The target was FAD assembly factor SdhE from Pseudomonadota: MSGSMLSSAALDERRRRILFRAWRRGMREMDLVMGQFADANLPTMSESELDEFERLMEAPDPEVLAWIVGERPTPAVHDTPLFARIAAAPREARERANRDR

The starting binder was a nanobody, numbered sequentially along its chain: EVQLLESGGGEVQPGGSLRLSCAASGFTLGNRGMSWYRQAPGKQREWVSHILRGGTTAYAESVKGRFTISRDNAKNTLYLQMSSLRAEDTAVYYCARLIYDLGLLYWVWGQGTLVTVKP

Backbone model:
């Protein structure tokens, strides 16, 4: 019980569907944002966090991207600690100033 | 031109406190999602904390309850208040802005500020 419930390979049906959707956004960077977060976090997300994630996946990707970078204010319904974690997910980093200044 | 300048690092005893600052120029910091990252010797870069444009925050589990991210929009400056410091907090700390450019999301940060927690 414990081993299979904690394994990434043993995701329940709801979580498997969320994972599939997270990787099929249609924008490459949003696939990476949502898909990588889902890979790392779905096994331990609460039901409330799953609801939040599903609602976020219903929003248009260009809008979500604008909220992530802060170009537009995040709607109150999505302005949550879960979204802050999604926005902060690890990705490529650069020292812009040293080469491009 | 966009610039981020971290400061406030130094040597501190275990249990001590430090406040890191990140002065931003070339953009309005309060209109962006901002993070702190850190990198310890021989380790991969590790996310520490994030603040959304609207002020909502999140923290890595290893720093929850000990670190506080905040900002002062009048000074265009991001802060990381660190308390109850431990040896494992020794790292170079970077403030980071998320950029979407040329079809890519990536972090931009400055030179960093070194925090050393001595035994």
């Amino acid at each position: 019980m414990s081993g299979s419930m904690l394994s990434s390979a043993a995701l329940d049906e709801r979580r498997r569907r969320i994972l599939f959707r997270a990787w099929r956004r249609g924008m490459r960077e949003m696939d990476l944002v949502m898909g990588q977060f889902a890979d790392a976090n779905l096994p331990t997300m609460s039901e409330s966090e799953l609801d939040e994630f599903e609602r976020l996946m219903e929003a248009p990707d260009p809008e979500v991207l604008a909220w992530i970078v802060g170009e537009r204010p995040t709607p109150a319904v999505h302005d949550t600690p879960l979204f802050a974690r999604i926005a902060a997910a690890p990705r490529e980093a650069r020292e812009r100033a040293n080469r491009d200044r | 031109e966009v610039q981020l300048l971290e400061s406030g690092g130094g040597e501190v005893q275990p249990g001590g406190s430090l406040r890191l600052s990140c002065a931003a120029s070339g953009f309005t910091l309060g209109n962006r999602g901002m993070s702190w990252y850190r990198q310890a010797p021989g380790k991969q870069r590790e996310w520490v904390s994030h603040i959304l444009r609207g002020g909502t925050t999140a923290y890595a589990e290893s720093v929850k309850g000990r670190f506080t991210i905040s900002r002062d929009n009048a000074k265009n400056t991001l802060y990381l208040q660190m308390s109850s410091l431990r040896a494992e907090d020794t790292a170079v700390y970077y403030c980071a802005r998320l950029i979407y450019d040329l079809g890519l999301l990536y972090w931009v940060w400055g030179q960093g500020t070194l925090v050393t927690v001595k035994p």

All structures and binding outcomes described here were computed, and none was measured experimentally.

The first mutant carried V108->A in CDR3, where the valine had no consistent contact with the target. The swap was predicted to be severely damaging, so the starting design remained the parent, the best design so far. The mutant could not be placed reliably on SdhE. No lost contact explained this, although the valine may have supported the loop's shape.

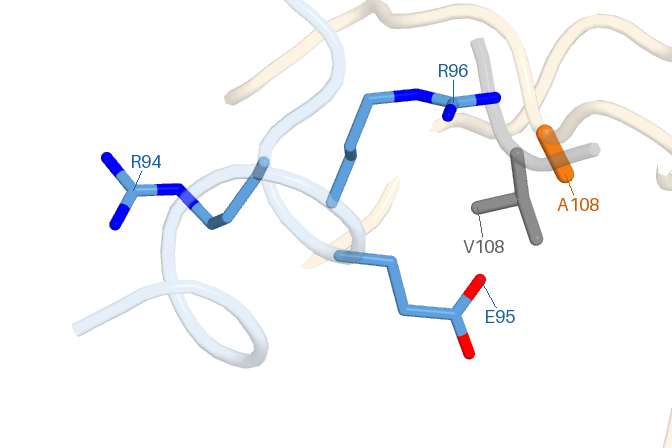
V108->A near target R94, E95 and R96, with the old side chain gray, the new one orange and the target's residues blue. In every panel, a dashed line is a polar contact in that particular model; only those that persist from model to model count as bonds in the text.

In CDR1, G33->R replaced a glycine whose backbone hydrogen-bonded to that of target V69. This was predicted to be highly damaging, and no dependable binding orientation emerged. With the two backbones so close, there was probably too little room for a long, charged side chain.

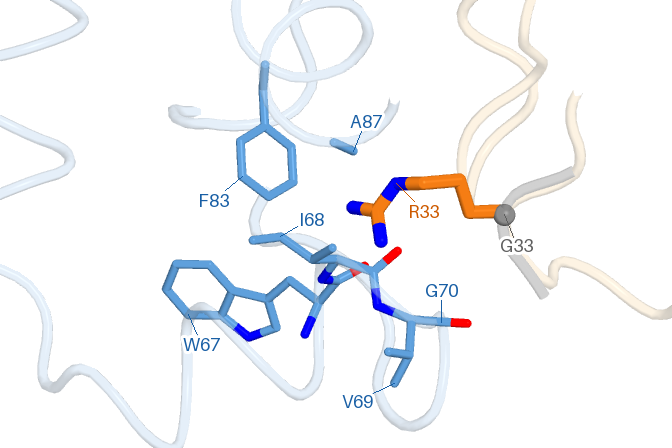
G33->R overlaid on the parent's pose, beside target W67, I68, V69 and G70.

L105->Y changed a CDR3 leucine that lay against target E29, L65 and R91. The prediction was of heavy damage, with the arrangement of the complex left uncertain. A rigid ring with a polar tip may have fitted poorly in the space that leucine filled.

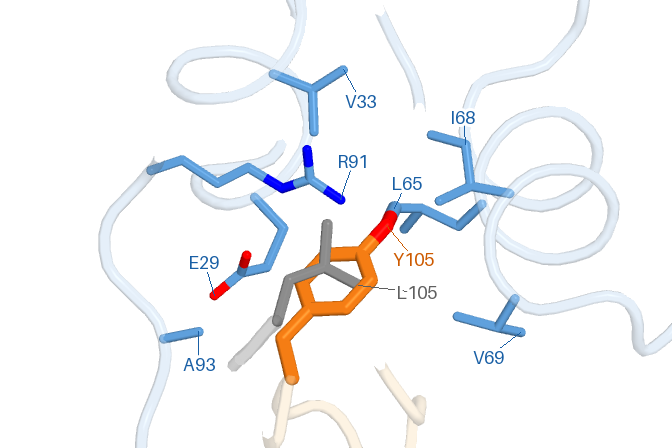
L105->Y among target E29, L65, I68 and R91.

Y100->V, also in CDR3, exchanged a tyrosine resting on target E29 and L65. It was predicted to be strongly damaging, and the valine's contacts could not be established. Short and branched close to the backbone, valine perhaps lacked the reach to cover this surface.

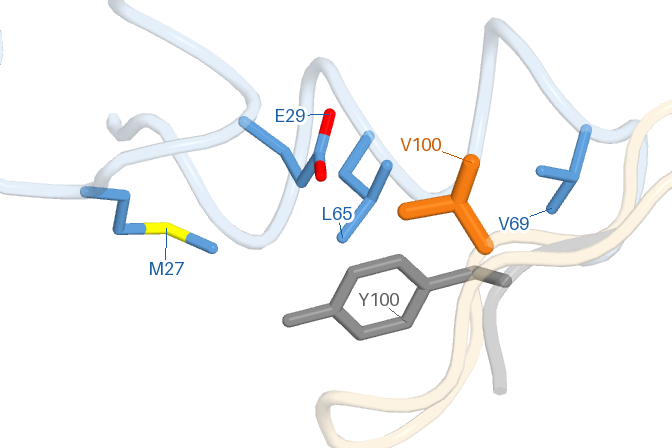
V100 from Y100->V, set in the parent's pose near target E29, L65 and V69.

The binder's L98, which met target I68, V69 and R91 from the start of CDR3, was altered by L98->N. Predicted to be very damaging, the swap yielded no credible complex. Asparagine is close to leucine in size, so the likely fault was a polar amide facing hydrophobic side chains.

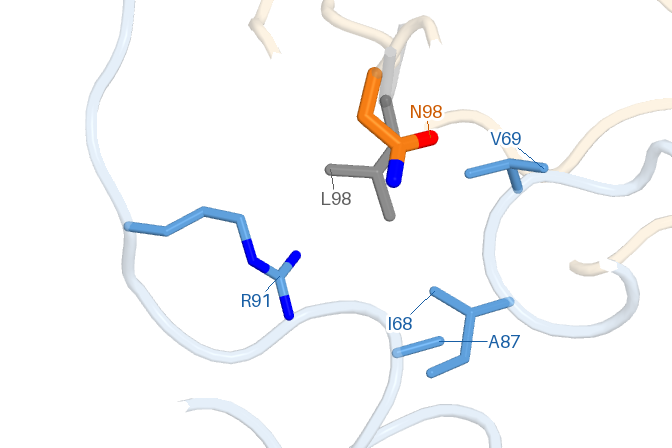
L98->N superposed on the parent, with target I68, V69, A87 and R91.

G33->R/S35->D paired two CDR1 swaps, at the glycine bonded to the backbone of target V69 and at a serine that grazed target A88. Together they were predicted to be severely damaging, and the binding mode was unresolved. Arginine alone had already fared badly, so the aspartate offered no evident rescue and its own effect stayed unknown.

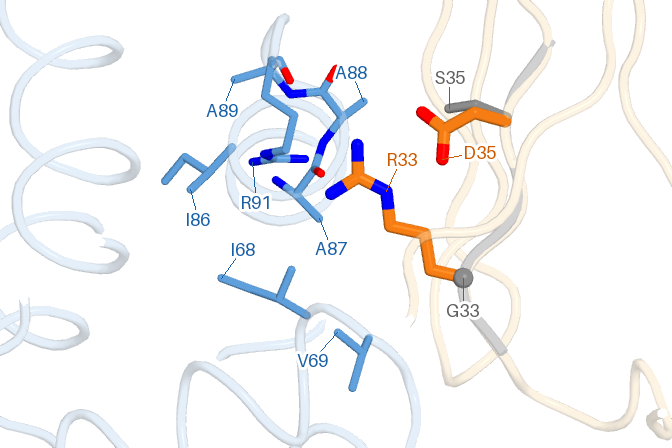
G33->R/S35->D in the parent's pose, facing target I68, V69, A87 and A88.

N31->D/R32->Y replaced neighbouring CDR1 residues, each in faint contact with target V69, G70 and E71. The pair was predicted to be highly damaging and gave no trustworthy placement. Adding an acid while removing a base may have been unfavorable near target E71, but neither swap was tested alone.

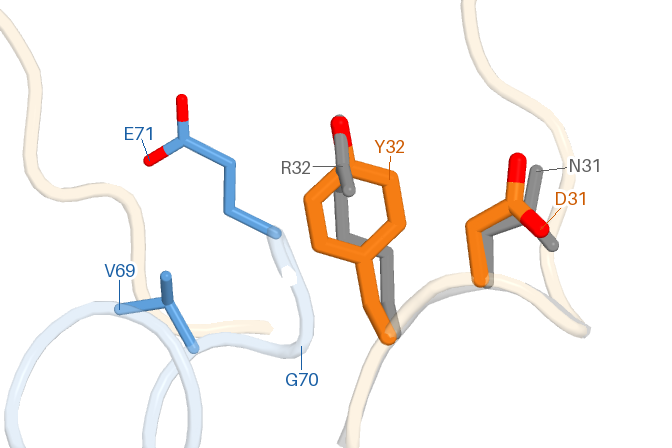
N31->D/R32->Y laid over the parent's pose, alongside target V69, G70 and E71.

The CDR3 tyrosine changed by Y106->D had leaned on target R94. Aspartate there was predicted to be strongly damaging, leaving the interface undefined. Although an acid can pair with arginine, the broad face of the ring was probably more useful here than a charge.

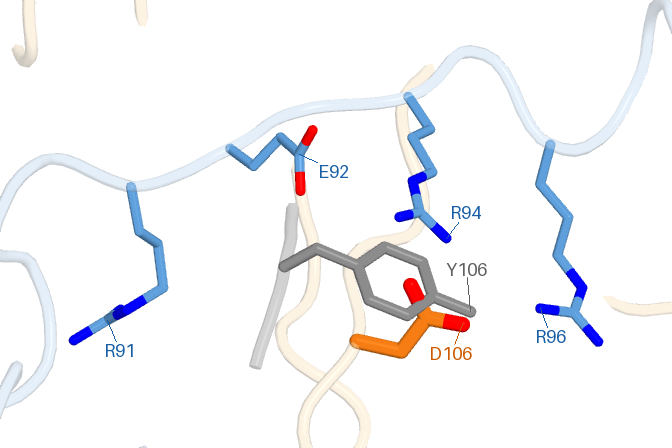
Y106->D superposed on the parent, near target R91, R94 and R96.

In CDR2, L52->F enlarged a leucine that sat against F83 and A84 on a target helix. Severe damage was predicted, and the mutant found no convincing position. As both side chains are hydrophobic, the ring's size or shape was the likely difficulty.

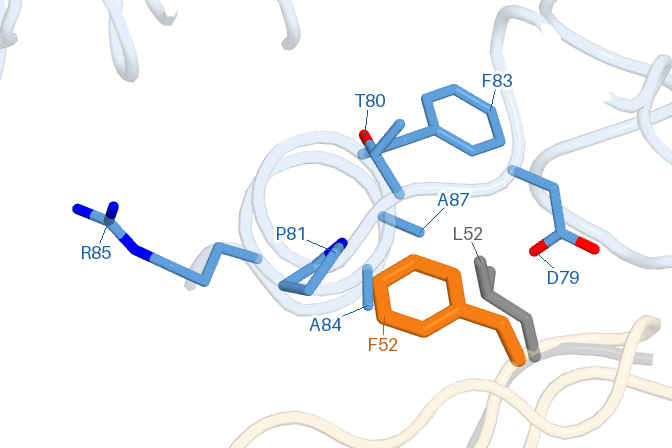
L52->F in the parent's pose, beside target T80, F83 and A84.

L52->N/W107->E altered that same leucine together with a CDR3 tryptophan, which contacted target A88 and A93 and shared a backbone hydrogen bond with target R94. The combination was predicted to be very damaging, and no new contacts could be assigned with confidence. Both swaps put polar groups in place of nonpolar packing, so either could have been responsible.

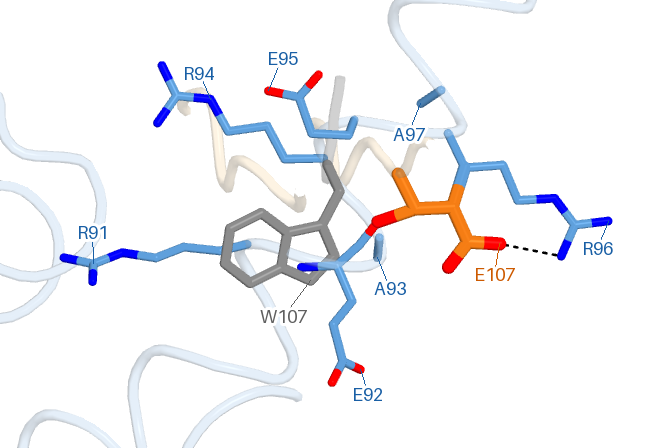
The W107->E swap, with target A93, R94, E95 and R96.

L104->H replaced a CDR3 leucine that only brushed target E29 and R94. It was predicted to be advantageous, and this mutant became the parent. The histidine hydrogen-bonded to target E29, as did the backbone of binder L105. Elsewhere, binder D101 gained a salt bridge to target R94, and binder T56 settled against target D79. A hydrogen-bonding ring apparently suited the nearby acid better than a loosely engaged hydrocarbon.

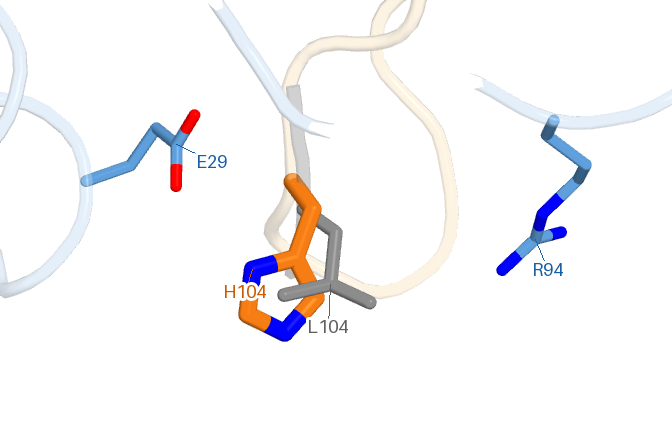
L104->H with target E29 and R94.

G33->N/Y100->L revisited the CDR1 glycine bonded to target V69 and the CDR3 tyrosine on target E29 and L65. The prediction was advantageous, and both swaps joined H104 in the new parent. Binder N33 hydrogen-bonded to the backbone of target W67 and I68, while binder L100 lay against target V69. The binder's L98 and L105 lost contact with target I68, and its D101 salt bridge disappeared. A compact amide may have fitted where arginine could not, and leucine may have supplied reach that valine lacked, but the credit could not be divided.

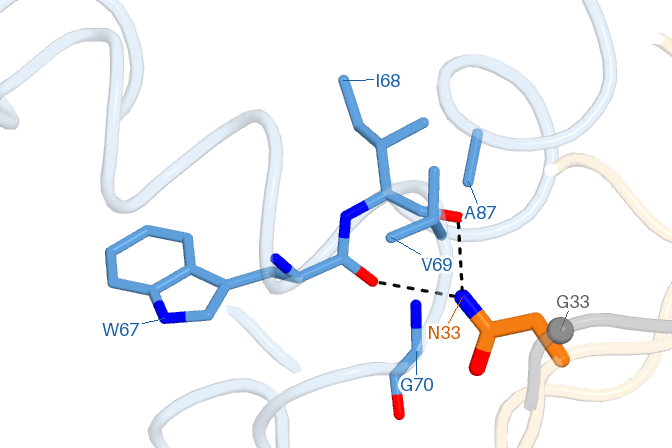
The G33->N swap beside target W67, I68, V69 and G70.

T56->S/A58->S changed two CDR2 residues. The threonine had hydrogen-bonded to target D79 and touched T80 and P81, while the alanine met target A84 and R85. Modest as they looked, the swaps were predicted to be severely damaging, and no reliable complex resulted. Losing the threonine's methyl group or adding a hydroxyl at the alanine's site might have spoiled a close fit.

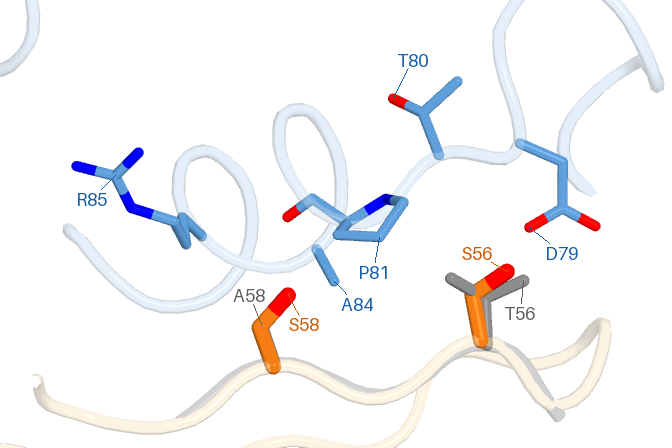
T56->S/A58->S overlaid on the parent's pose, with target D79, T80, P81, A84 and R85.

N31->I made a CDR1 position hydrophobic where asparagine had just skimmed target G70. This was predicted to be damaging. Isoleucine kept the same marginal contact, so the contacts did not explain the result.

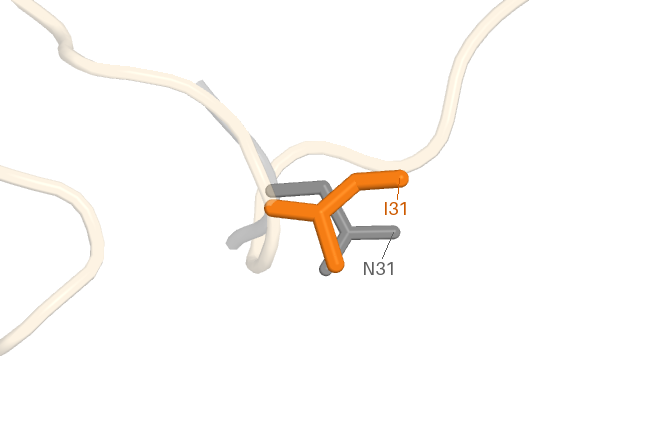
N31->I, with no target residue near enough to be drawn.

L98->Y replaced the CDR3 leucine that, in this parent, touched target V69 and P90. The mutant was predicted to be highly damaging to binding. Tyrosine contacted target I68 and V69, while binder R53 lost its hydrogen bond to the backbone of target E71. The larger ring may have shifted the binder enough to disturb CDR2.

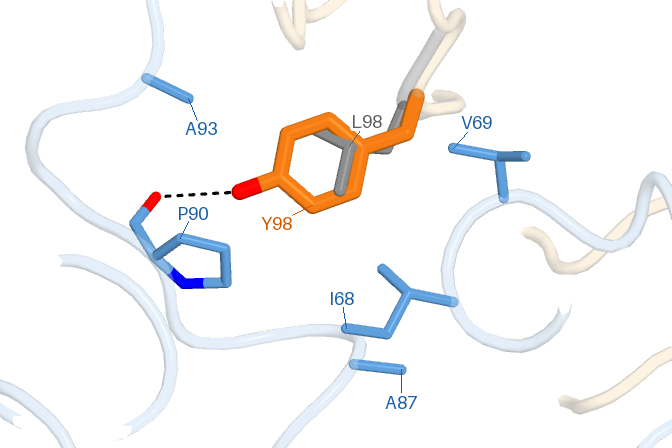
L98->Y among target I68, V69, A87 and P90.

L52->Q returned to the CDR2 leucine on target F83 and A84. The swap was predicted to be damaging, and the parent was retained. Glutamine kept both contacts and added a hydrogen bond to target T74, and binder Y106 reached target R96. However, binder T56 and A58 lost their packing against target T80 and R85, respectively. The new bond probably did not repay the looser fit and the cost of partly burying an amide.

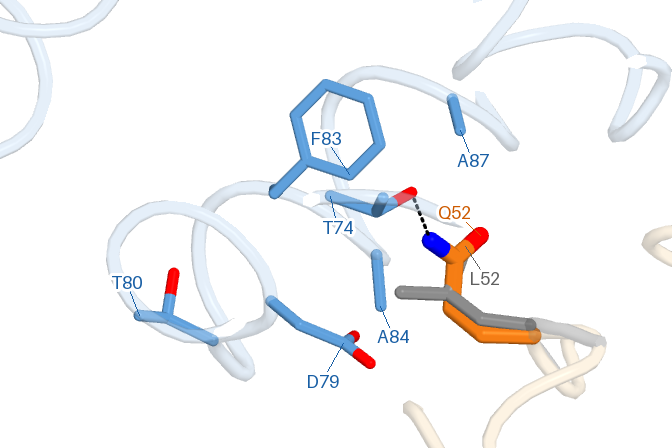
L52->Q with target T74, T80, F83 and A84.

The best design overall carried G33->N/Y100->L/L104->H, a set predicted to be strongly advantageous relative to the start, with moderate confidence in the modelled interface. Its sequence was: EVQLLESGGGEVQPGGSLRLSCAASGFTLGNRNMSWYRQAPGKQREWVSHILRGGTTAYAESVKGRFTISRDNAKNTLYLQMSSLRAEDTAVYYCARLILDLGHLYWVWGQGTLVTVKP

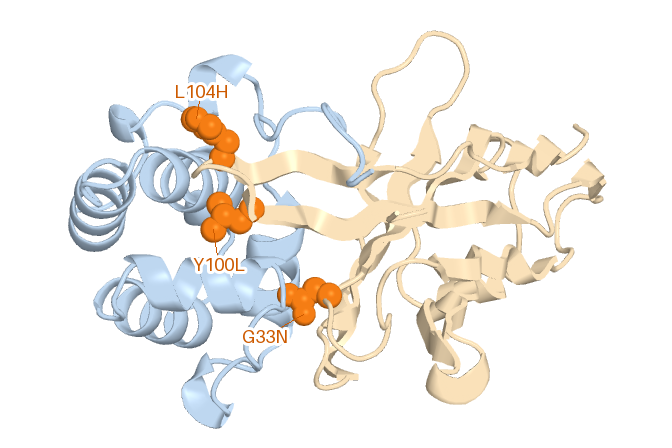
The whole final complex, with the target pale blue, the binder pale orange and the side chains from G33->N/Y100->L/L104->H as orange spheres.

The predictions favored a binder with medium-sized hydrophobic side chains at its packing sites: leucine at 52 against target F83 and A84, and at 98, 100 and 105 over target L65, V69 and P90. They favored histidine at binder position 104 to meet target E29 and, in company with L100, asparagine at 33 to meet the target's backbone. Binder T56 and A58 were best kept as a pair, and its aromatic Y106 and W107, with V108, lay along the target's R94 to A97 stretch, aided by backbone hydrogen bonds. The binder's Y37, R45, W47, H50, R53 and W109 also made contacts but were never varied.

Within the binder, the predictions disfavored aromatic rings at 52, 98 and 105, amides at 52 and 98, arginine at 33, isoleucine at 31, valine at 100, aspartate at 106 and alanine at 108. Polar groups appeared most useful where they found a partner without displacing a well-fitted hydrophobic side chain.